# Swapping side chains in a minibinder against an SKP1-like protein

The target is the SKP1-like protein from Erythroxylum novogranatense.

Target sequence: MASTDDKVILKSSEGECFEVDMAVACHLQIVKSVLEDCEGSSDKVVSLFVVEAKYVAMIIEYYKTYVELEEKHEEGGFEEKLKEFEKQFLEQIDKIELKGLVMAVNYLNAPAMFDAVCTTIAKHIENKSVEYVREYFGIVNDFTPEEEAQIREEHRWAYDGVNDD

Starting binder sequence: MSEEAEELAEVIEEMIEVAAERLESGEIDEERFERIAGKLEDALKALKKDGRRAAAKKLRELLEDPEVREAYIEALRRYARRRR

Structure prediction before any mutation:
């Protein structure tokens, strides 16, 4: 049995501990890198220092499901089930939490979830005005009409539209 | 200072040590080292003055730099080894 049943404790920036299977932890590439130096240790604790507990919990839930789906659909259909789960899981997360989540996933270098969250954010802003996108990312400002026109010009590549200067 | 704040201080101090070792080996030059070390010292000052959350925020910003991120990963490995 080459696979390990070892548990890993992920410690959030606040000190909250989450016990997870090794299979889940190894999807977080920073965590995987640390664990590679800890072979033979019975107590595996990885402190995340820059990731808050609420995002750690979301990331763990995502990868627990990811691993379960992968195991249950080895014969096929994994990708379709994963996309169904990702849509349902991420659709319930408001824009503020999605922003924090994408930053946390990026810091941990978790590629599958990073792609899923970025895709979700992209869908939220698809075909939206520059003002909407700015508000979505927390850039709240009362620009003058001239400043708004300038910003629209700088962000035109995000919209398939006509030049109306 | 809380246990979490002490742990963060240890990791930041270890990141400075990793950067110093890379300077000695020639992997980075003095200008690069001084910039990285200075920013990490600012994070340590923020920890003492404004607490763990302020320092973590500064560190998150610094981790956008790949060389700082590599030092962070190495510091995490060393920290984990010392804690066993």
């Amino acid at each position: 049995m080459a696979s390990t049943d070892d548990k890993v404790i992920l410690k959030s920036s606040e000190g909250e501990c989450f016990e997870v299977d090794m299979a889940v932890a190894c999807h977080l590439q920073i965590v995987k890198s640390v664990l590679e130096d800890c072979e033979g240790s019975s107590d595996k604790v990885v402190s995340l220092f820059v990731v808050e507990a609420k995002y750690v919990a979301m990331i763990i839930e995502y990868y627990k499901t990811y691993v379960e789906l992968e195991e249950k659909h080895e014969e096929g259909g994994f990708e379709e089930k994963l996309k169904e789960f990702e849509k349902q899981f991420l659709e319930q997360i408001d824009k503020i939490e999605l922003k924090g989540l994408v930053m946390a996933v990026n810091y941990l270098n978790a590629p599958a979830m990073f792609d899923a969250v970025c895709t979700t954010i992209a869908k939220h802003i698809e075909n939206k005005s520059v003002e909407y996108v700015r508000e979505y990312f927390g850039i709240v400002n009362d620009f003058t009409p001239e400043e708004e026109a300038q910003i629209r010009e700088e962000h035109r590549w995000a919209y398939d539209g006509v030049n109306d200067d | 200072m809380s246990e979490e704040a002490e742990e963060l201080a240890e990791v930041i101090e270890e990141m400075i040590e990793v950067a110093a070792e890379r300077l000695e080996s020639g992997e980075i030059d003095e200008e690069r080292f001084e910039r990285i070390a200075g920013k990490l010292e600012d994070a340590l000052k923020a920890l003492k003055k404004d607490g763990r959350r302020a320092a973590a925020k500064k560190l998150r910003e610094l981790l956008e730099d790949p060389e700082v991120r590599e030092a962070y990963i190495e510091a995490l490995r060393r920290y984990a080894r010392r804690r066993r």

All structures and binding effects described here are computed predictions, and none has been measured.

## Step 1: L63K

Per the model, L63K probably lowers affinity for the target sharply. In the starting design, L63 on binder helix 3 rests against V50 in a target loop. With lysine there, the binder cannot be placed on the target with any confidence. The likely problem is that a charged amine prefers water or a polar partner, and a valine side chain offers neither. The starting design remains the incumbent, meaning the best design so far.

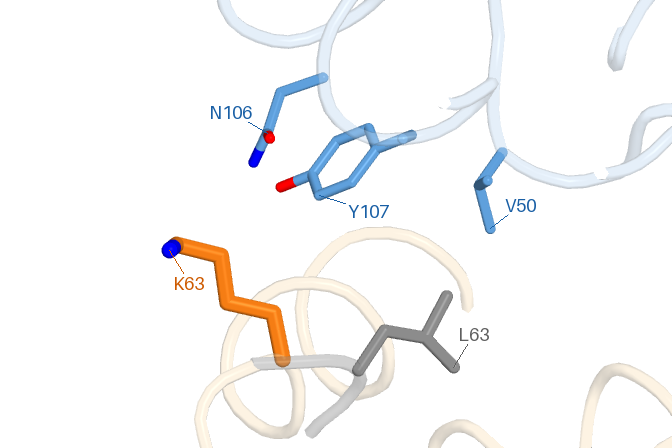
L63K overlaid on the earlier design's pose, with the old side chain in gray, the new one in orange and target V50, N106 and Y107 in blue. Each close-up shows one of several predicted models, with close polar atoms joined by dashes; the description keeps to bonds found in a majority of the models.

## Step 2: Y79F

With Y79F, predicted target engagement improves relative to the incumbent. This helix 4 position lies against target F49 both before and after the swap, so the contacts alone don't explain the gain. Phenylalanine is tyrosine without the hydroxyl, and a plain ring may simply be more comfortable beside a nonpolar partner. Y79F is carried forward.

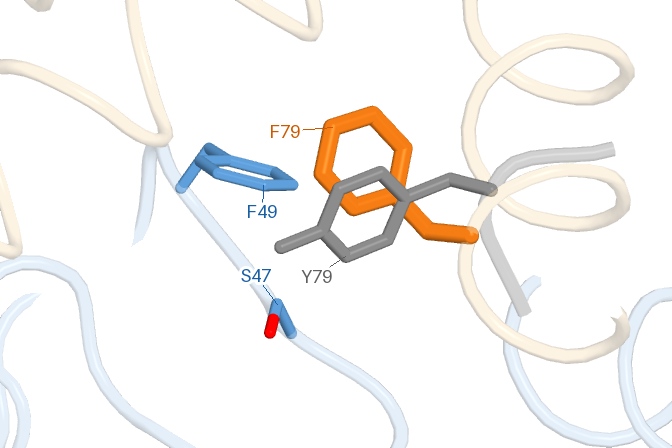
The binder's Y79F swap beside target S47 and F49.

## Step 3: R77K

Modelled binding strength for the R77K variant seems higher than for the incumbent. On helix 4, the arginine hydrogen-bonds to target S33, leans on target V34 and D37, and forms a salt bridge with that aspartate. Lysine lies along the same stretch of target helix, though this model shows neither the hydrogen bond nor the salt bridge.

Losing polar contacts is no obvious route to a gain. Perhaps the slimmer side chain fits better while keeping a positive charge near the acid. R77K joins Y79F in the incumbent.

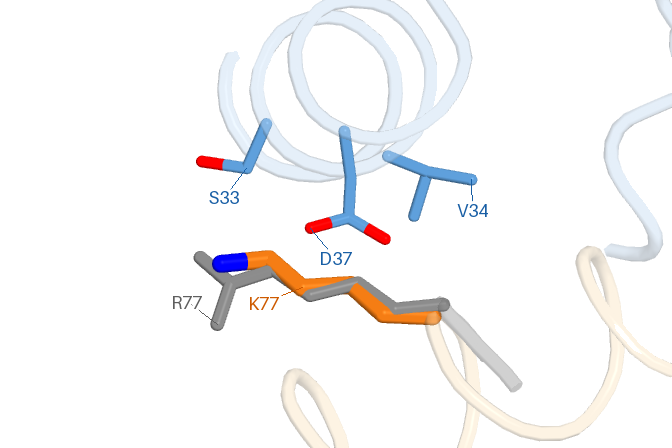
R77K on the binder, with target S33, V34 and D37.

## Step 4: L76Q

Introduced into the incumbent, L76Q produces a predicted loss in binding. The helix 4 leucine spans target V34 and F49, whereas glutamine keeps only the F49 contact. Binder E7 and L8 also lose touch with target F49. Elsewhere, binder K57 gains a salt bridge to target D142, and binder E64 ends up near the similarly charged target E147.

It looks as though a polar amide in this greasy patch unsettles the interface well beyond its own position. The leucine stays.

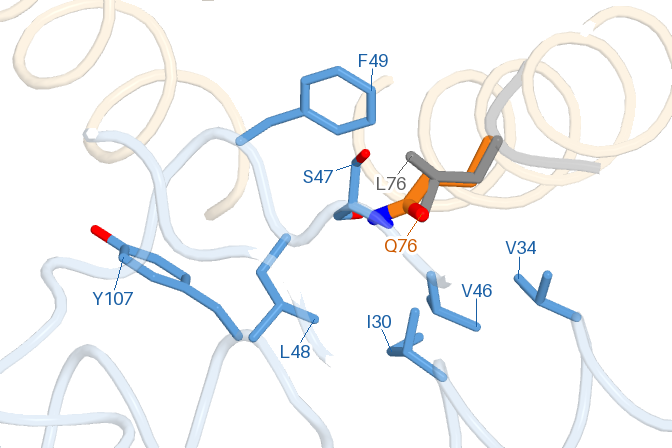
L76Q among target I30, V34, V46, S47, L48, F49 and Y107.

## Step 5: R53G

The swap here is R53G, and predicted binding holds about steady. R53 on binder helix 3 forms a salt bridge with target E52, while glycine makes no lasting contact. That ion pair apparently contributes little, as often happens when water can satisfy both charges nearly as well. With no clear gain, the swap is not adopted.

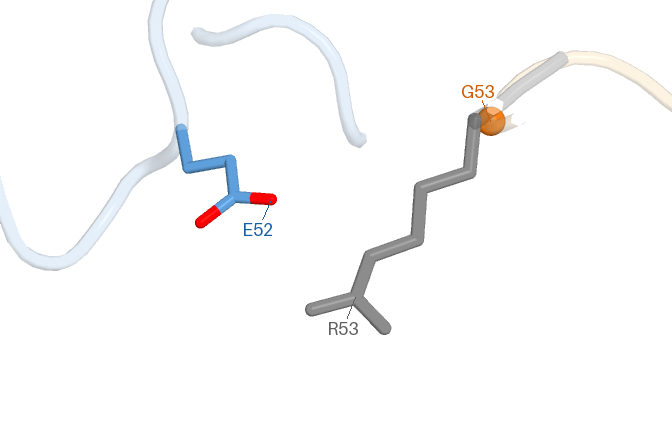
The binder's R53G swap and target E52.

## Step 6: A80Q

In the predictions, A80Q appears to be roughly neutral. The helix 4 alanine only grazes target V34 and C38. Glutamine makes fuller contact with both and hydrogen-bonds to the backbone of target V45. Binder R83 also comes into play, touching target V45 and hydrogen-bonding to target S47.

Extra contacts need not add up to a better design. Here they may only repay the cost of ordering long polar side chains and stripping away their water. The incumbent keeps A80.

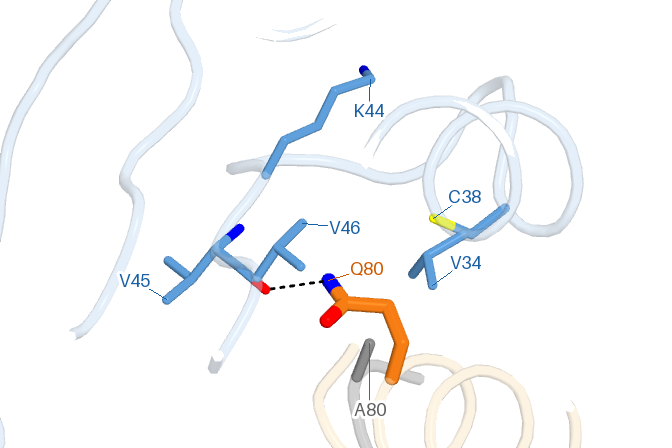
A80Q next to target V34, C38, K44, V45 and V46.

## Step 7: E27K

According to the model, E27K probably leaves affinity for the target about where it is. The position is in a binder loop, and neither glutamate nor lysine there touches the target consistently. That is presumably why even a full charge reversal goes unnoticed. The incumbent is unchanged.

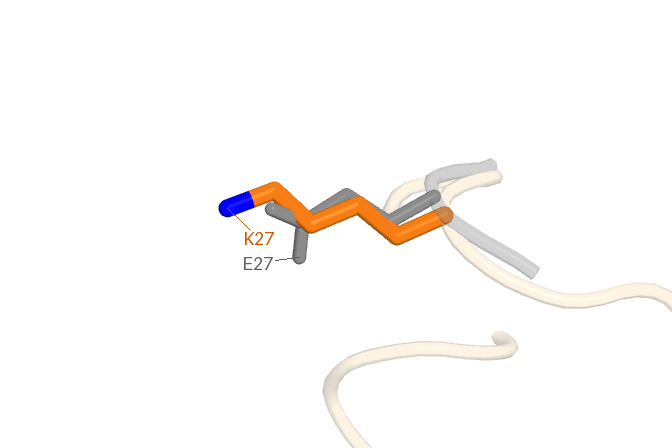
The binder's E27K swap, with no target residue near enough to draw.

## Step 8: R52H

R52H reduces computed target engagement relative to the incumbent. From helix 3, the arginine hydrogen-bonds to both the backbone and the side chain of target S13, and lies against target S13 and E14. Histidine still touches the serine and bonds to its backbone, but gives up the side-chain bond and the E14 contact.

The shorter, mostly uncharged ring probably cannot cover this acidic loop as arginine does. A new salt bridge between binder E3 and target K11 does not make up the difference, and R52 stays.

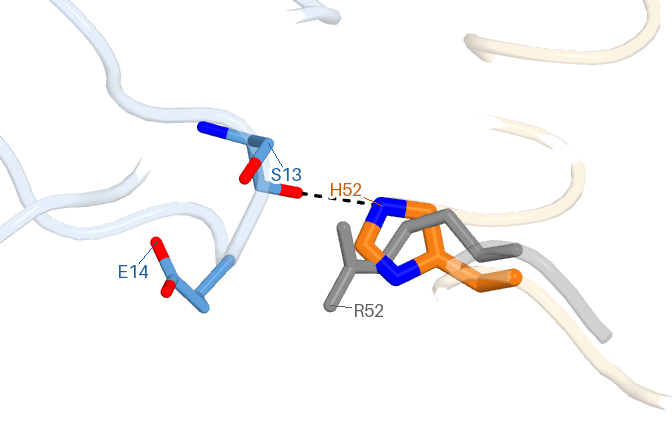
R52H on the binder, alongside target S13 and E14.

## Step 9: R69F

Predicted binding strength for the R69F variant seems lower than for the incumbent. R69 on binder helix 4 hydrogen-bonds to the backbone of target N106 and Y107 and rests against that tyrosine. Phenylalanine trades all of this for a contact with target I30. Its ring cannot donate hydrogen bonds to backbone carbonyls, and the new hydrophobic contact is apparently a poor substitute. The swap is dropped.

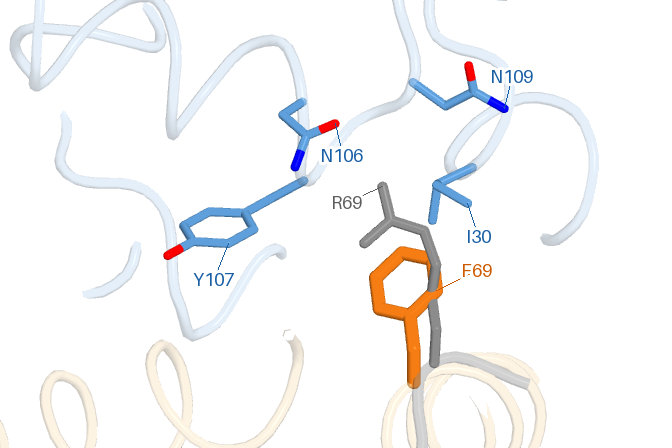
R69F with target I30, N106, Y107 and N109.

## Step 10: L59R

Putting L59R into the incumbent produces a large loss in predicted binding. Like its helix 3 neighbour L63, binder L59 sits against target V50. With arginine, the binder adopts a different pose in which the new side chain merely brushes target E154. Together with step 1, this suggests that the surface meeting target V50 has no place for a long, charged residue. L59 is retained.

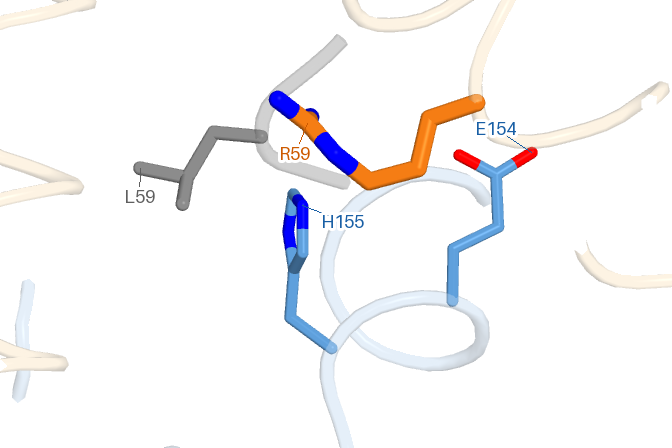
L59R with the old binder superimposed on the new pose, showing target E154 and H155.

## Step 11: L76Y

For L76Y, the computed consequence is that binding worsens drastically. The helix 4 leucine nestles against target V34 and F49, but the tyrosine variant yields no reliable pose from which to read new contacts. Tyrosine is bulkier and more rigid, and it ends in a hydroxyl. Since glutamine also does worse here, the site plausibly wants both leucine's size and its nonpolar character. The incumbent stands.

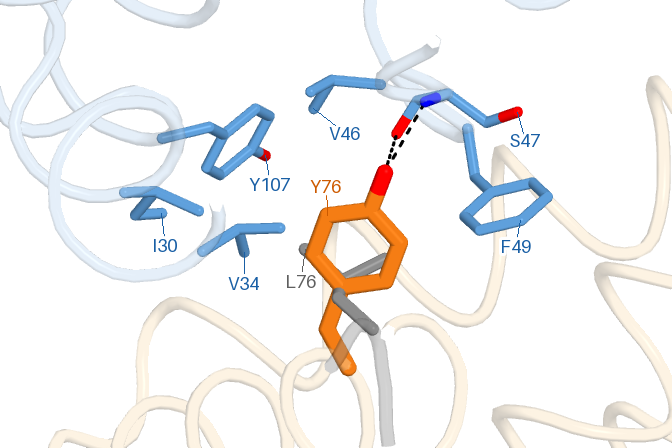
L76Y amid target I30, V34, V46, S47, F49 and Y107.

## Step 12: E4K

Per the calculations, E4K appears to compromise binding severely. E4 on binder helix 1 lies against target E14 and G15. Lysine preserves those contacts and even adds a hydrogen bond to the backbone of target E14, so the contacts don't account for the drop. Repulsion from the nearby target K11 is possible, but that is only a guess. E4 stays.

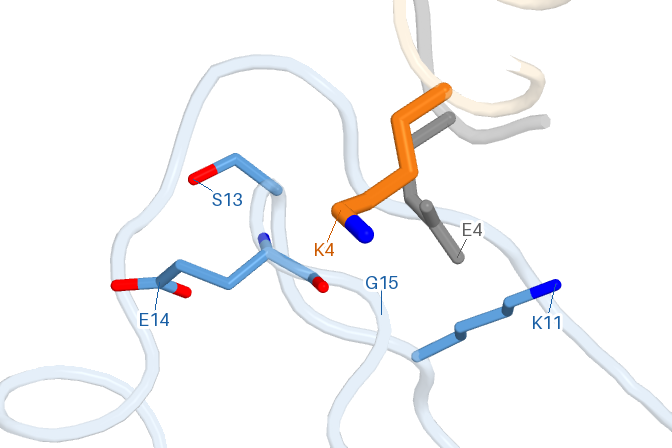
The binder's E4K swap near target K11, S13, E14 and G15.

## Step 13: Y72F

The model says Y72F probably lowers affinity for the target by a wide margin. Y72 on binder helix 4 hydrogen-bonds to the backbone of target L48, and without its hydroxyl no dependable arrangement of the complex emerges.

This is the same chemical change that helps in step 2. The difference may be that this hydroxyl has a partner on the target and helps position the binder, whereas Y79 shows no such bond. Y72 is kept.

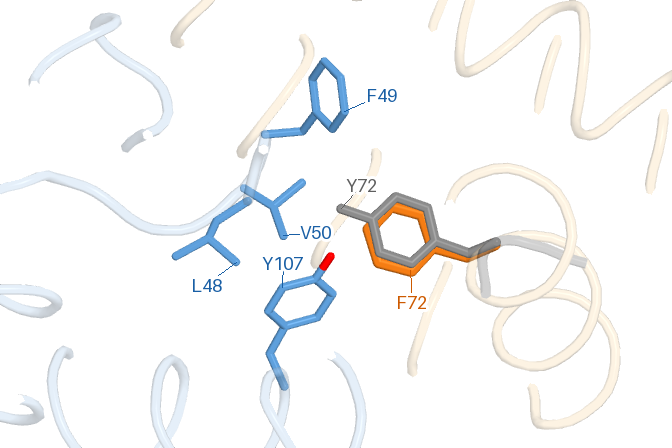
Y72F superimposed on the earlier design's pose, with target L48, F49, V50 and Y107.

## Step 14: K57L

With K57L, expected target engagement is comparable to the incumbent's. Neither the lysine nor the leucine at this helix 3 position holds a persistent contact with the target. The salt bridge to target D142 seen in the L76Q variant is absent from the incumbent, so there seems to be little to lose. The swap is not carried forward.

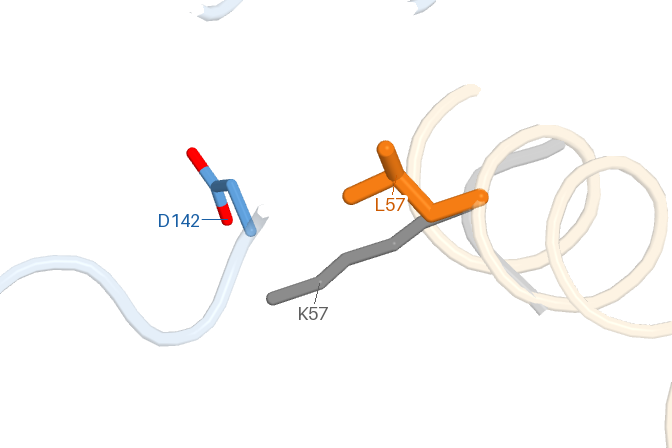
K57L on the binder, with target D142.

## Step 15: E4Y

Computed binding strength for the E4Y variant seems far lower than for the incumbent. Where the helix 1 glutamate touches only target E14 and G15, tyrosine also reaches target K11, S12, S13, S47 and F49, and hydrogen-bonds to the S12 backbone. Meanwhile, binder R52 loses its hydrogen bond to target S13, binder R53 its salt bridge to target E52, and binder Y72 its bond to the target L48 backbone.

The ring may be wedging itself in at its neighbours' expense. Given that lysine also fares badly, glutamate's charge could matter as well as its size. E4 again stays.

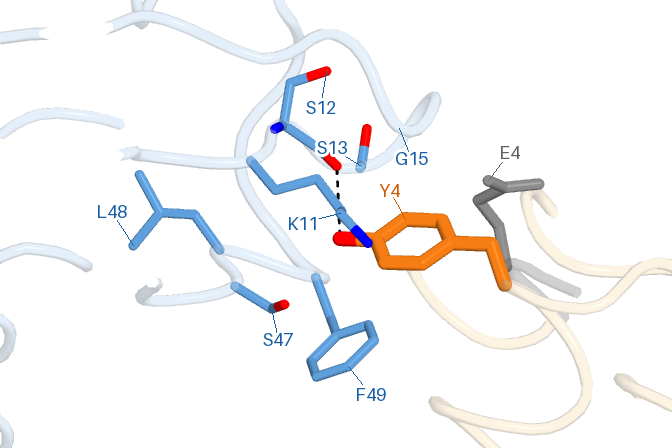
E4Y among target K11, S12, S13, G15, S47, L48 and F49.

## Step 16: R83H

Added to the incumbent, R83H produces a predicted gain in binding. The position is near the binder's C-terminus on helix 4, and neither residue makes a stable target contact, so there is no direct explanation at the interface. Easing the crowding of positive charge in the arginine-rich tail is one possibility. R83H becomes part of the incumbent.

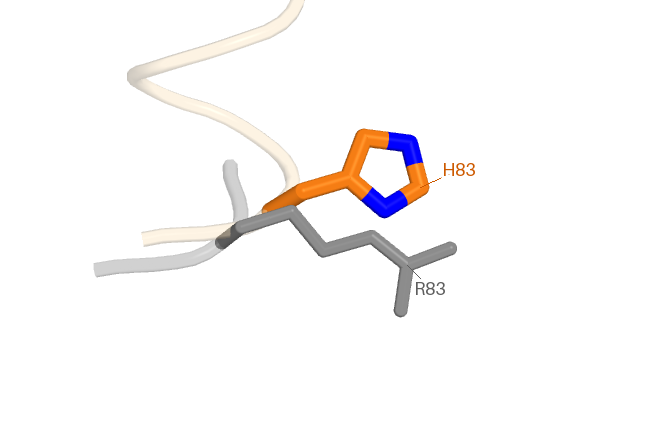
The binder's R83H swap, with no target residue within drawing range.

## Step 17: A80Q

When A80Q is tried on the updated incumbent, predicted binding worsens. The helix 4 alanine lightly skims target V34, C38 and V45, while glutamine presses against V34 and hydrogen-bonds to the V45 backbone.

The same swap is neutral in step 6, and the only sequence difference between the two backgrounds is R83H. This time there is no fuller contact with target C38, and binder position 83 gains nothing. Those extras may have been offsetting a cost of fitting glutamine in. A80 stays.

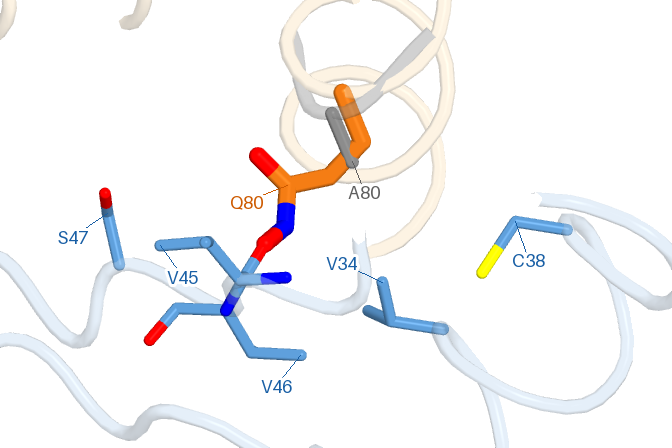
A80Q beside target V34, C38, V45, V46 and S47.

## The resulting design and what the target wants

The best design carries Y79F, R77K and R83H. It is predicted to be far better than the start, and its interface is modelled with confidence.

Final binder sequence: MSEEAEELAEVIEEMIEVAAERLESGEIDEERFERIAGKLEDALKALKKDGRRAAAKKLRELLEDPEVREAYIEALKRFARRHR

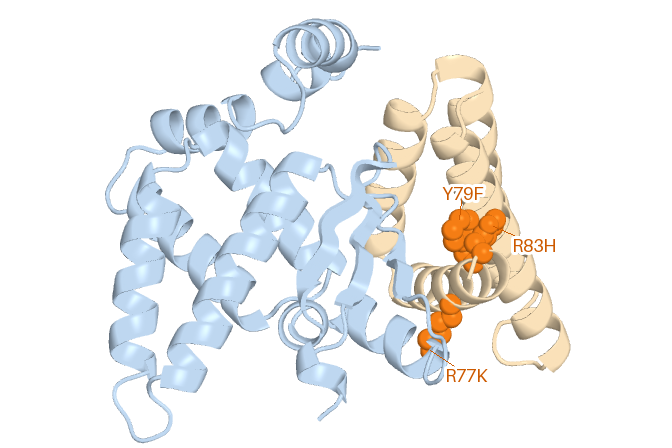
The whole final complex, with the target in pale blue, the binder in pale orange and the side chains changed by Y79F, R77K and R83H as orange spheres.

The predictions favor a snug, nonpolar centre. Binder L59 and L63 cover target V50, binder L76 spans target V34 and F49, and binder F79 offers that same F49 a plain aromatic ring. Binder L8 and V11 also meet target F49, and binder I73 meets target I30, although no swap tests these positions.

Around that centre, the models prefer particular polar side chains. The binder does best with arginine at 52 for the target S13 loop, arginine at 69 for the backbone of target N106 and Y107, and glutamate at 4 beside target E14 and G15. Tyrosine is strongly preferred to phenylalanine at binder position 72, even though its bond to target L48 is not evident in the final model. Lysine beats arginine at binder position 77, where it does hydrogen-bond to target S33 in the final complex. Untested salt bridges from binder E7 to target K11 and from binder R81 to target D37 complete the rim.

Toward the binder's tail, the favored pairing is a small alanine at 80 with histidine at 83, while the swaps tried at 27, 53 and 57 make little difference. The predictions argue against charge facing target V50, against polarity or extra bulk at binder position 76, and against new contacts that come at the price of existing hydrogen bonds.